Scientist: The target is a DUF4286 family protein from an Alphaproteobacteria bacterium, with this sequence: MIYTVEVRRIGGNLPSLMSQMRTWLDHSRFEPDAFRYSVGSPATTFRLDFKVEEEAVAFAKSFGGRILGSFDHARPAARASAAG

The starting antibody Fv is: VH: DVQLQESGPSLVKPSQTLSLTCSVTGDSITNIFWSWIRKFPGNRLEYMGYVFDADLTHYNPSLKSRISITRDTSKNQYYLDLNSVTTEDTATYYCANGAGDYWGQGTLVTVSA VL: DIVLTQSPATLSVTPGNSVSLSCRASQSVRRRLHWYQQKSHESPRLLIKFASQSMSGIPSRFSGSGSGTDFTLSINSVETEDFGMYFCQQTLSPSRTFGGGTKLEIK

In silico complex, binder last:
């Protein structure tokens, strides 16, 4: 079962936000199955896949995200766009 | 620079509730996991559980009926309550952040009649 | 729950020699396995996170390896300050279980 969290942000500093997300994941000792983002207009959309529901809920609460649902399989992982 | 400090009684009688406080300075306790861990006299560590907020906690199954971990964000503190203690609960109790890179100094709690 | 089995329980070593400490999980924890050191009268100190990522300030003689179920903490050229307890911890499940520990002592 995969829980996908979506976080949308309008504006802001993308490298800083990604750093905050990765720092939070590290400090929680979470490692998501996928970390994807898409830069768009007006918003950048982040989607993270978790195997553990509690991790997904905590991430969503921390970053103002929403859980899109649960899936039987991991969605195709985007390349780690954290190369930013 | 985050610091954690445990406080509470060092001696508790069997059947009573063990109540400890962890005071956190240098960062807010919101949006992060906070843990209680204990070390028994035989050098075994036991993860007791964590709190994120009132709706998101986890307790060690061996303690689930006896343990409660709560927080007070206005005081920047979180708490351990362990009910119905026995001498087997004698241990050094630690608070720690979810990352495990900041720990309190530990407090020895002895359960004795 | 995920059980972590550490071996050996006690490891006697002469300073200057190298050692390896084992942690085996009852099921895959992927790379969510972390190593702690605890010396007498001190709080645990995180050495290695996510199987192989050294924490800042940790001597380079400490290294971690493994994934899935079998993990190793290696100490190259043990120093006298390295003696104490070593614990592994998994964070794949919310139970965040510790292993039973390995005591590293002077031979």
């Amino acid at each position: 079962m995969i829980y996908t969290v979506e976080v949308r942000r309008i504006g802001g500093n993308l490298p800083s936000l990604m750093s905050q997300m990765r720092t939070w994941l590290d400090h929680s000792r979470f490692e998501p199955d996928a970390f994807r983002y898409s830069v768009g207009s007006p918003a950048t959309t982040f989607r993270l896949d978790f195997k553990v529901e509690e991790e997904a809920v905590a991430f969503a609460k921390s970053f103002g995200g929403r859980i899109l649902g649960s899936f039987d399989h991991a969605r195709p992982a985007a390349r780690a766009s954290a190369a930013g | 620079d985050v610091q954690l400090q445990e406080s509470g009684p060092s001696l508790v009688k069997p059947s009573q509730t063990l109540s400890l406080t962890c005071s956190v300075t240098g960062d807010s306790i919101t949006n992060i996991f906070w843990s209680w861990i204990r070390k028994f006299p035989g050098n075994r560590l036991e993860y007791m559980g964590y709190v994120f907020d009132a709706d998101l906690t986890h307790y060690n199954p061996s303690l689930k009926s006896r343990i409660s971990i709560t927080r007070d964000t206005s005081k920047n503190q979180y708490y351990l309550d362990l009910n119905s203690v026995t001498t087997e609960d004698t241990a050094t109790y630690y608070c720690a952040n979810g990352a495990g890179d900041y720990w309190g100094q530990g407090t020895l709690v002895t359960v004795s009649a | 729950d995920i059980v972590l089995t550490q071996s050996p329980a006690t490891l006697s070593v002469t300073p200057g020699n190298s050692v390896s400490l084992s942690c085996r999980a009852s099921q895959s924890v992927r790379r969510r396995l972390h190593w702690y050191q605890q010396k007498s009268h001190e709080s645990p100190r995180l050495l290695i996170k996510f199987a192989s990522q050294s924490m800042s300030g940790i001597p380079s003689r400490f290294s971690g390896s493994g994934s899935g179920t079998d993990f190793t903490l290696s100490i190259n050229s043990v120093e006298t300050e390295d003696f104490g307890m070593y614990f592994c911890q998994q964070t794949l499940s919310p139970s965040r279980t510790f292993g039973g520990g390995t005591k590293l002592e002077i031979k």

Colleague: All structures and binding changes here come from computational prediction, not from laboratory measurement.

Scientist: The first trial pairs H:F33Y with H:D55E. H: and L: mark the antibody's heavy and light chains, numbered sequentially, and unprefixed residues are the target's. What do the original side chains touch?

Colleague: H:F33, in CDR-H1, rests against W24, F30 and A58, while H:D55, in CDR-H2, grazes K61. The pair is predicted to impair binding severely. The variant has no reliable placement, so contacts cannot say whether the added hydroxyl, the longer acid or their combination is responsible.

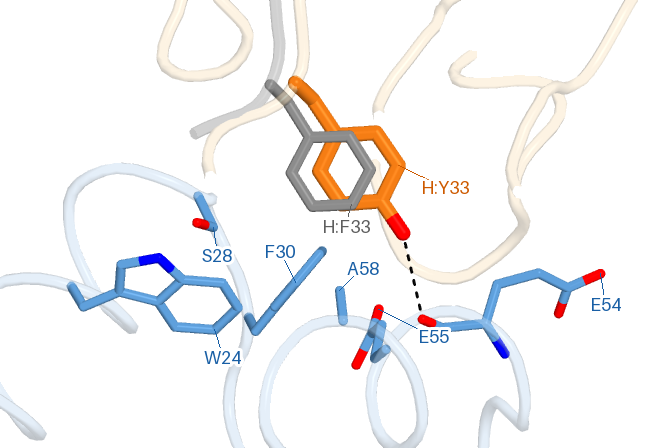
H:F33Y near W24, F30, E54 and A58, with the old side chain gray, the new one orange and target residues blue. Each close-up shows one of several predicted models, with close polar atoms joined by dashes; the discussion ignores those that don't recur across predictions.

Scientist: What about H:D53E with L:F50P?

Colleague: H:D53 forms a salt bridge with K61, and L:F50, in CDR-L2, lies against D26 and R29. Predicted binding is greatly reduced, and the complex is too uncertain to interpret. Proline removes an aromatic surface and constrains the backbone, which could matter, though the lengthened acid may also contribute.

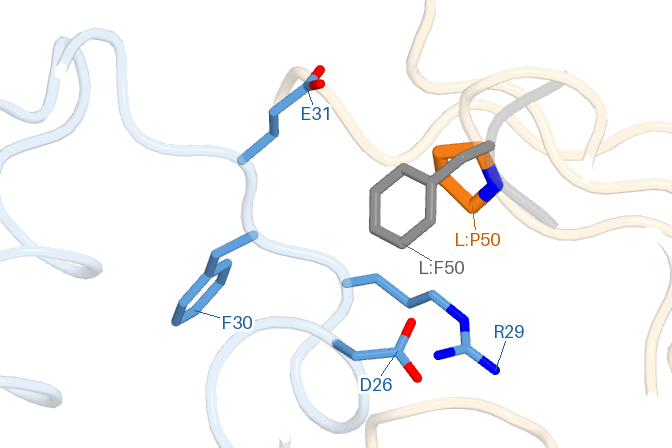
L:F50P laid onto the earlier design's pose, beside D26, R29, F30 and E31.

Scientist: How does H:A99G with L:L92H fare?

Colleague: H:A99, in CDR-H3, touches H27 and hydrogen bonds through its backbone to H27 and R29. L:L92 only brushes V52 and E55. This variant outperforms the start in silico, so both mutations are carried forward. The glycine keeps the R29 bond but loses the H27 contacts, the histidine merely skims V52, and H:D101 gains a salt bridge with R29. Removing the methyl may let the loop settle differently around R29, although neither mutation is tested alone.

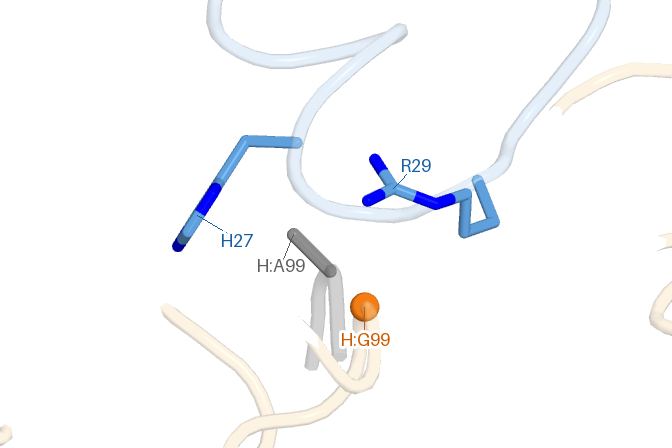
H:A99G beside target residues H27 and R29.

Scientist: Next come H:D55E and L:M55D, on that new background.

Colleague: H:D55 is at the edge of K61's reach, and L:M55 has a glancing contact with R29. The predicted effect is positive, making this the best design so far, with both mutations kept. H:E55 forms a salt bridge with K61, while L:D55 has no persistent target contact. Glutamate's extra methylene plausibly helps it reach the lysine. Since H:D55E also appears in the first trial, any benefit seems to depend on its company.

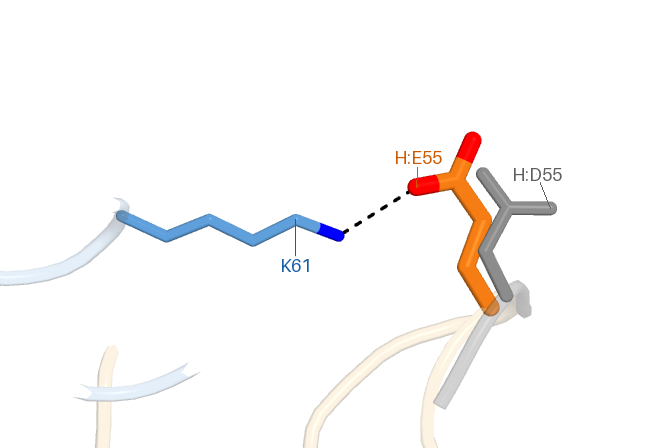
H:D55E beside target residue K61.

Scientist: And H:G99D together with L:R32I?

Colleague: In the current design, H:G99 makes backbone hydrogen bonds with H27 again, as well as R29. L:R32, in CDR-L1, bonds to the R29 backbone, touches F30 and pairs with E55. These mutations are predicted to destabilize the complex greatly, leaving no trustworthy arrangement. Isoleucine cannot supply arginine's charge or hydrogen bonds, and aspartate may crowd a close backbone approach.

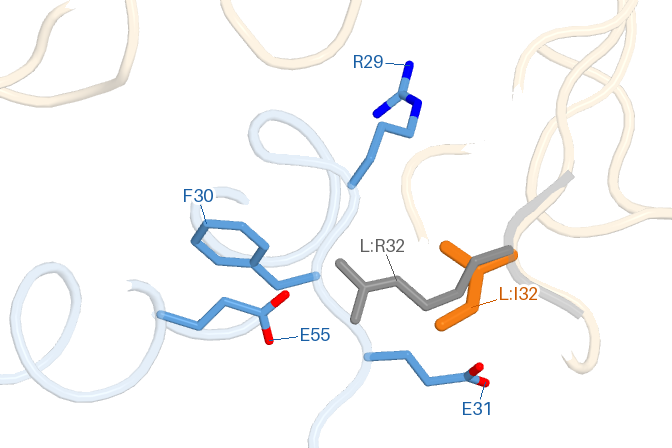
L:R32I laid onto the earlier design's pose, near R29, F30, E31 and E55.

Scientist: What happens with H:F52V and L:R96K?

Colleague: H:F52 covers A58 and K61 on a target helix, and L:R96, in CDR-L3, donates a hydrogen bond to the S28 backbone. The variant underperforms badly in silico, and its position on the target is unresolved. Valine probably covers less of the helix, while lysine keeps the charge but lacks arginine's reach and bonding geometry. Their effects cannot be separated.

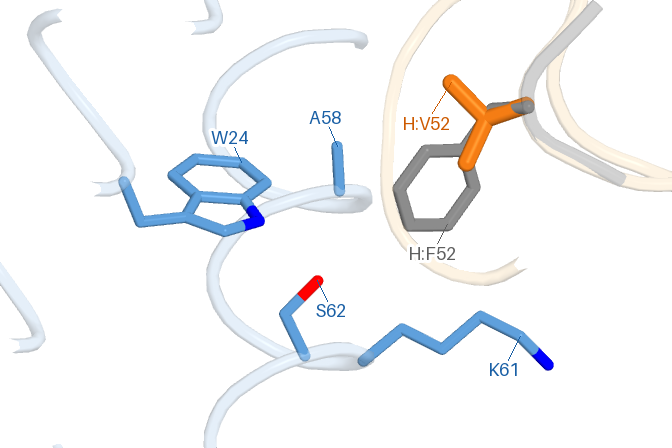
H:F52V near W24, A58, K61 and S62.

Scientist: Suppose the pair is H:F52S and L:R32Y.

Colleague: That replaces the ring over A58 and K61 and the arginine contacting R29, F30 and E55. The predicted effect is strongly negative. The serine makes no lasting contact, the tyrosine leans on E31, and the antibody shifts. L:R30 and L:H92 pick up E31, while H:N31 loses W24 and S62, and H:F33 loses W24. The new light-chain contacts apparently do not make up for the lost ones.

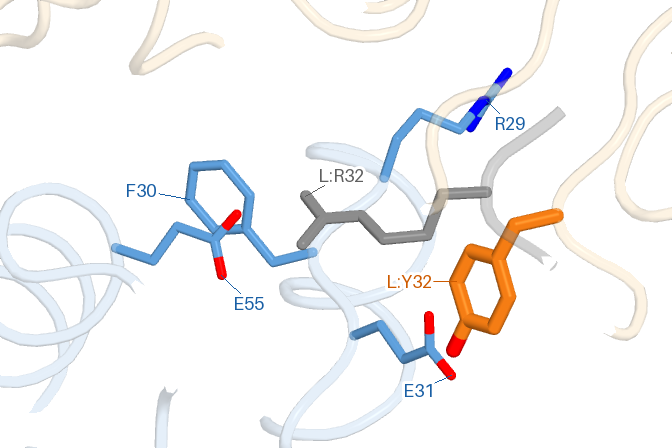
L:R32Y near R29, F30, E31 and E55.

Scientist: What does H:F33Y do alongside L:R30G?

Colleague: H:F33 sits against W24, F30 and A58. L:R30 forms a salt bridge with D33 but also lies near the positively charged K51. Predicted binding is improved, and both mutations join the best design so far. H:Y33 gives up W24, keeps F30 and A58, and hydrogen bonds to E54, while the glycine makes no steady contact. H:Y50 now meets E54 and H:Y102 meets H27, though L:R32 loses its R29 bond.

The new hydroxyl bond and relief from K51 repulsion could both help. H:Y33 and H:E55 are now together, as in the first trial, so the surrounding mutations appear to matter.

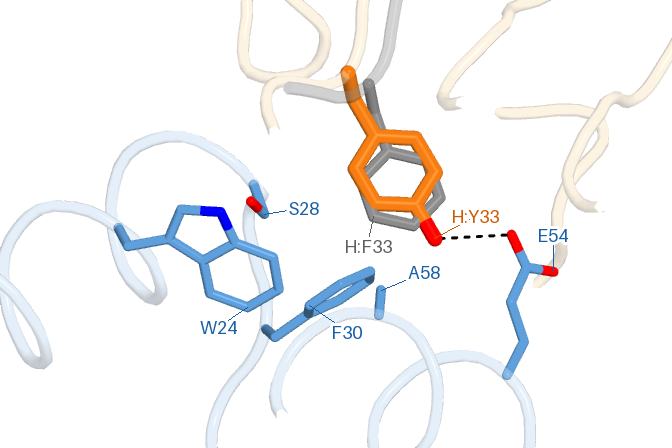
H:F33Y near W24, F30, E54 and A58.

Scientist: How about H:F52Q with H:D101Y?

Colleague: H:F52 lies over A58 and K61. H:D101 touches H27 and pairs with R29, but is close to the like-charged D26. This combination is predicted to impair binding heavily. The glutamine bonds to S62, and the tyrosine bonds to D26 and touches H27. The antibody moves, losing the H:N31 contacts with W24 and S62 and the H:Y33 bond to E54. Removing a repulsion seems insufficient when a salt bridge and an aromatic contact also go.

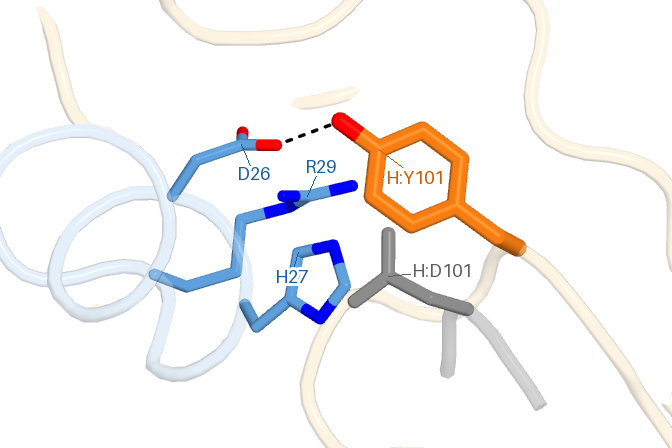
H:D101Y beside D26, H27 and R29.

Scientist: H:E55D and H:G99A restore two starting residues. What follows?

Colleague: H:E55 pairs with K61, and the H:G99 backbone bonds to H27 and R29. The variant falls far short of the best design so far in silico, with no dependable binding geometry. A shorter acid may miss K61, and a methyl may hinder the loop. Yet the starting design accommodates both residues, so any such penalty would depend on the other changes.

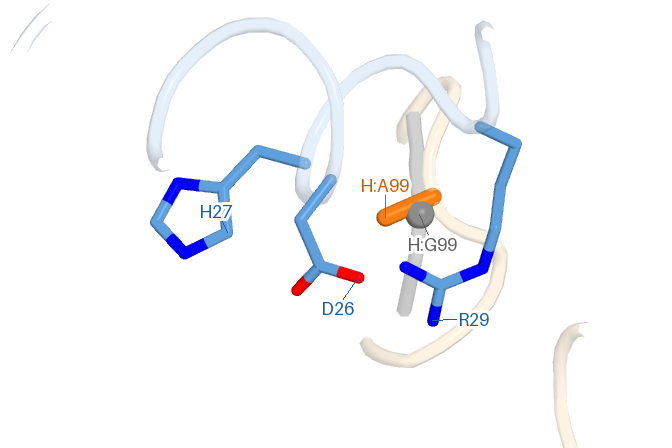
H:G99A beside D26, H27 and R29.

Scientist: What of L:F50W and L:Q53N, both in CDR-L2?

Colleague: L:F50 now lies along R29, F30 and E31, and L:Q53 just grazes E31. Predicted binding is sharply reduced. The tryptophan retains those contacts and adds a hydrogen bond to D26, while the asparagine has no stable contact. Across the interface, H:Y33 loses its bond to E54 and H:N97 its bond to the H27 backbone, and L:K49 comes near the like-charged R29. The larger ring may disturb the fit, though it is not tested alone.

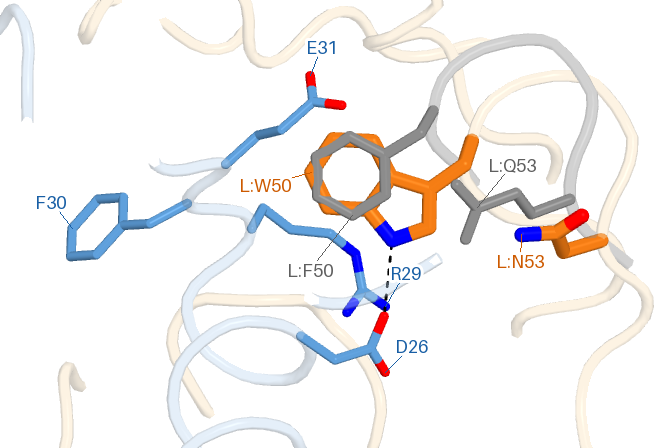
L:F50W and L:Q53N near D26, R29, F30 and E31.

Scientist: Then there is H:Y33F with L:R32F.

Colleague: H:Y33 touches F30 and A58 and bonds to E54, while L:R32 forms a salt bridge with E55. The predicted effect is large and negative, and no placement is credible. Phenylalanine can make neither polar interaction, so these neighboring target glutamates would each lose a partner, which may explain the result.

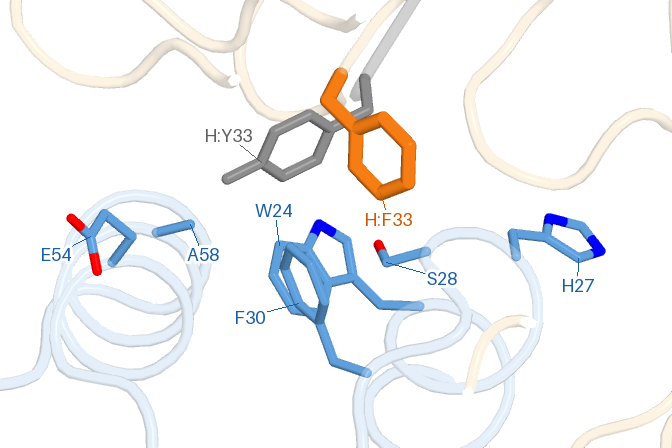
H:Y33F near W24, F30, E54 and A58.

Scientist: And if H:Y33F comes with L:R96E?

Colleague: Here the groups replaced are the hydroxyl bonding to E54 and the arginine bonding to the S28 backbone. The variant underperforms in silico, though less drastically than the previous one. Phenylalanine keeps F30 and A58 but not E54, and glutamate finds no steady partner. The antibody shifts, H:Y50 also loses E54, and new bonds form from H:D101 to H27 and from L:Y36 to R29. These may offset some of the loss, but the contacts do not clearly explain why a charge reversal costs less than the earlier pair containing L:R96K.

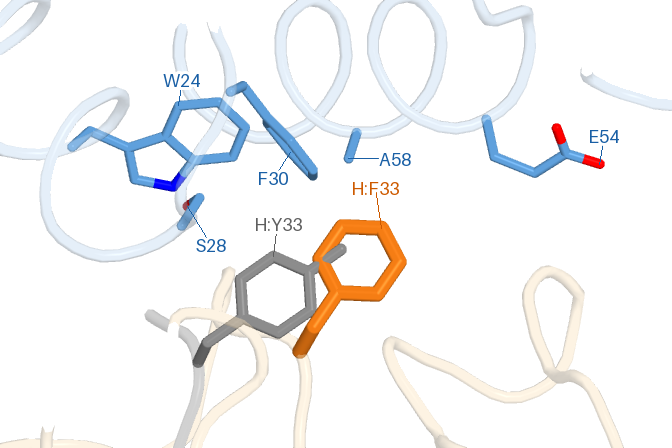
H:Y33F with S28, F30, E54 and A58 nearby.

Scientist: What is predicted for H:Y102F and L:R32P?

Colleague: H:Y102 rests on H27, and L:R32 pairs with E55. Together the mutations are predicted to destabilize the complex substantially. The phenylalanine no longer holds a target contact, and the proline only skims E31. L:R31 and L:T91 gain contacts, but the H:Y33 and H:N97 hydrogen bonds disappear. Losing the E55 salt bridge while constraining CDR-L1 is a plausible cause, although the missing hydroxyl may count too.

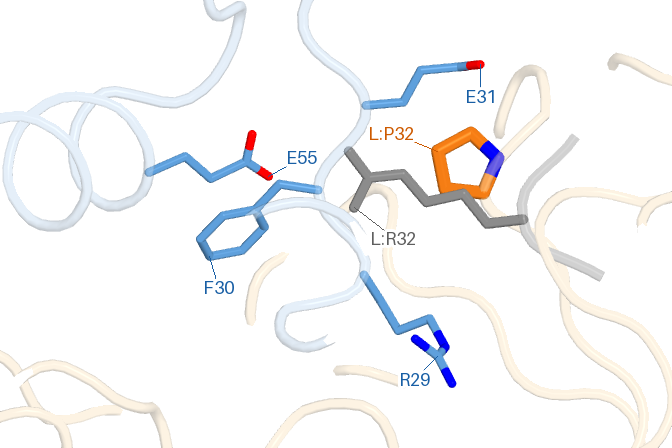
L:R32P near R29, F30, E31 and E55.

Scientist: Consider H:G99A combined with L:R96K.

Colleague: The H:G99 backbone bonds to H27 and R29, and L:R96 bonds to the backbone of S28 between them. Predicted binding is greatly reduced, without a reliable model of the complex. Both mutations look conservative, but both act on one short stretch of target, where hydrogen bonds probably demand precise spacing.

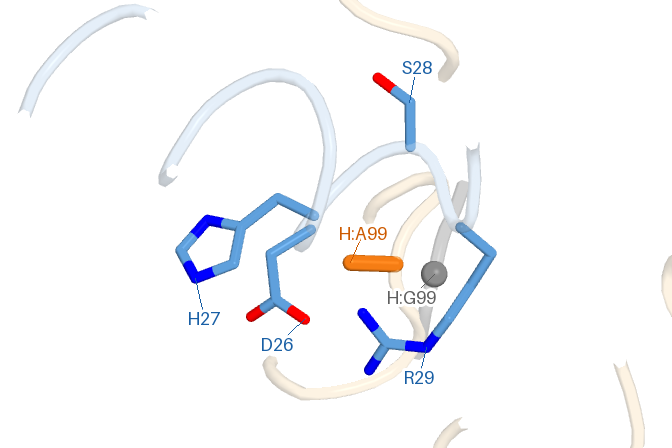
H:G99A laid onto the earlier design's pose, beside D26, H27, S28 and R29.

Scientist: Where do H:Y33M and L:R32H lead?

Colleague: The tyrosine contacts F30, A58 and E54, and the arginine contacts E55. This variant underperforms by a wide margin in silico. Methionine retains only F30, while histidine touches and bonds to E31 instead of E55. H:Y50 loses E54, and H:N97 loses its H27 bond. Histidine is shorter than arginine and mostly neutral, and methionine has no hydroxyl, so neither seems suited to the glutamates.

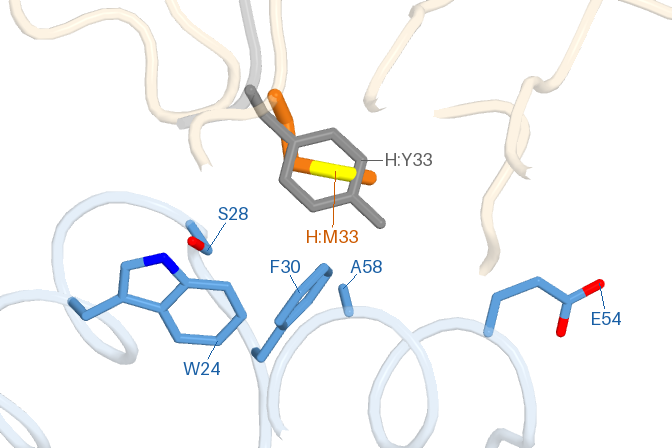
H:Y33M near W24, F30, E54 and A58.

Scientist: How does H:Y33R behave with L:T91Q?

Colleague: H:Y33 lies on F30 and A58 while bonding to E54, and L:T91 sits against R29. The pair is predicted to impair binding severely, and the docking is too uncertain to yield contacts. Arginine could in principle pair with E54, but it may suit the nonpolar patch poorly, and the longer glutamine may crowd R29.

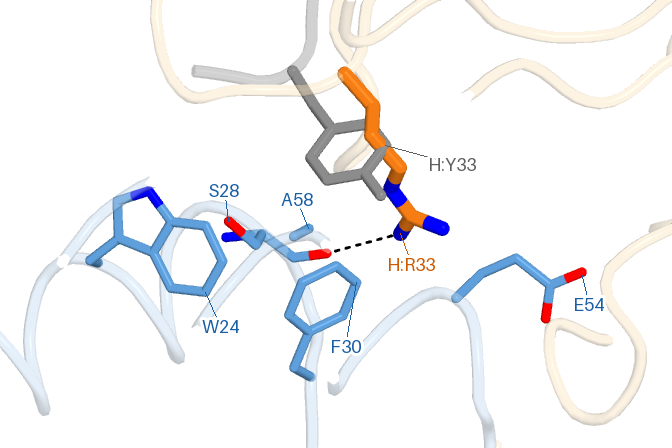
H:Y33R near W24, F30, E54 and A58.

Scientist: What about H:N97L with L:R32Y?

Colleague: H:N97 hydrogen bonds to the H27 backbone, and L:R32 makes the E55 salt bridge. The predicted effect is strongly negative, with no convincing bound arrangement. Leucine's side chain cannot hydrogen bond and tyrosine lacks the positive charge, so either loss could be responsible.

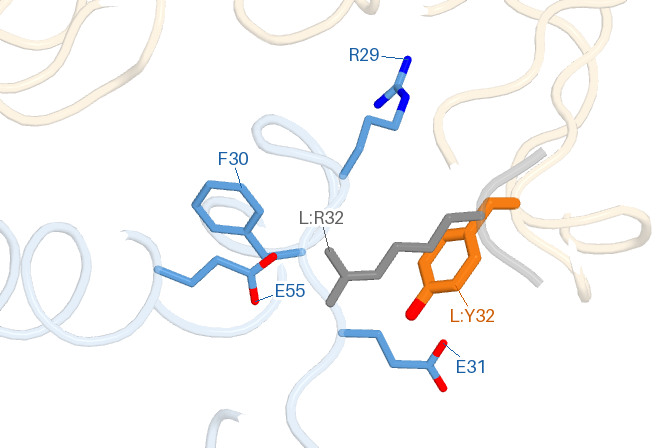
L:R32Y with R29, F30, E31 and E55 nearby.

Scientist: Which design is best overall?

Colleague: The one from the eighth trial, carrying H:F33Y, H:D55E, H:A99G, L:R30G, L:M55D and L:L92H. It far outperforms the start in silico, and its interface is predicted with confidence. Its sequence is: VH: DVQLQESGPSLVKPSQTLSLTCSVTGDSITNIYWSWIRKFPGNRLEYMGYVFDAELTHYNPSLKSRISITRDTSKNQYYLDLNSVTTEDTATYYCANGGGDYWGQGTLVTVSA VL: DIVLTQSPATLSVTPGNSVSLSCRASQSVGRRLHWYQQKSHESPRLLIKFASQSDSGIPSRFSGSGSGTDFTLSINSVETEDFGMYFCQQTHSPSRTFGGGTKLEIK

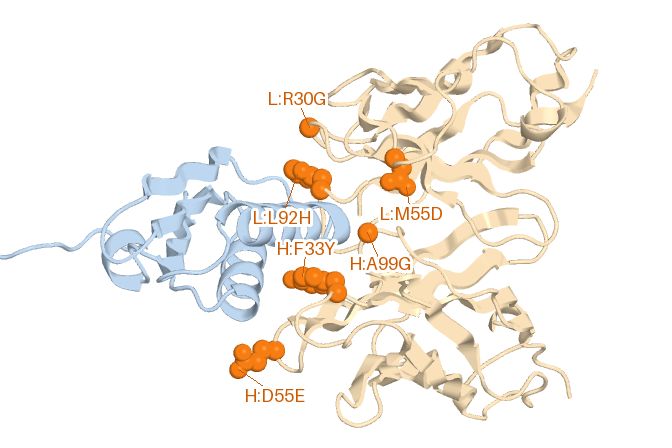
The final complex, with the target pale blue, the binder pale orange and side chains that differ from the start as orange spheres.

Scientist: So what does this target want from a binder?

Colleague: The predictions favor a close fit to two neighboring regions. On the helix from E54 to S62, they favor aromatic rings at H:33 and H:52 over A58, tyrosine hydroxyls at H:33 and H:50 for E54, acids at H:53 and H:55 for K61, and arginine at L:32 for E55. Around D26 to E31, they favor glycine at H:99, with H:N97 and L:R96 bonding to the target backbone. H:D101 pairs with R29, L:K49 pairs with D26, and L:F50 lies along the loop.

They disfavor replacing L:R32 or H:F52, since every variant that does so is predicted to bind much more weakly. They also argue against adding bulk near R29, or trading established bonds for contacts with E31. Because every mutation comes with a partner, these preferences are inferences about individual positions, and even a conservative change can depend on the rest of the design.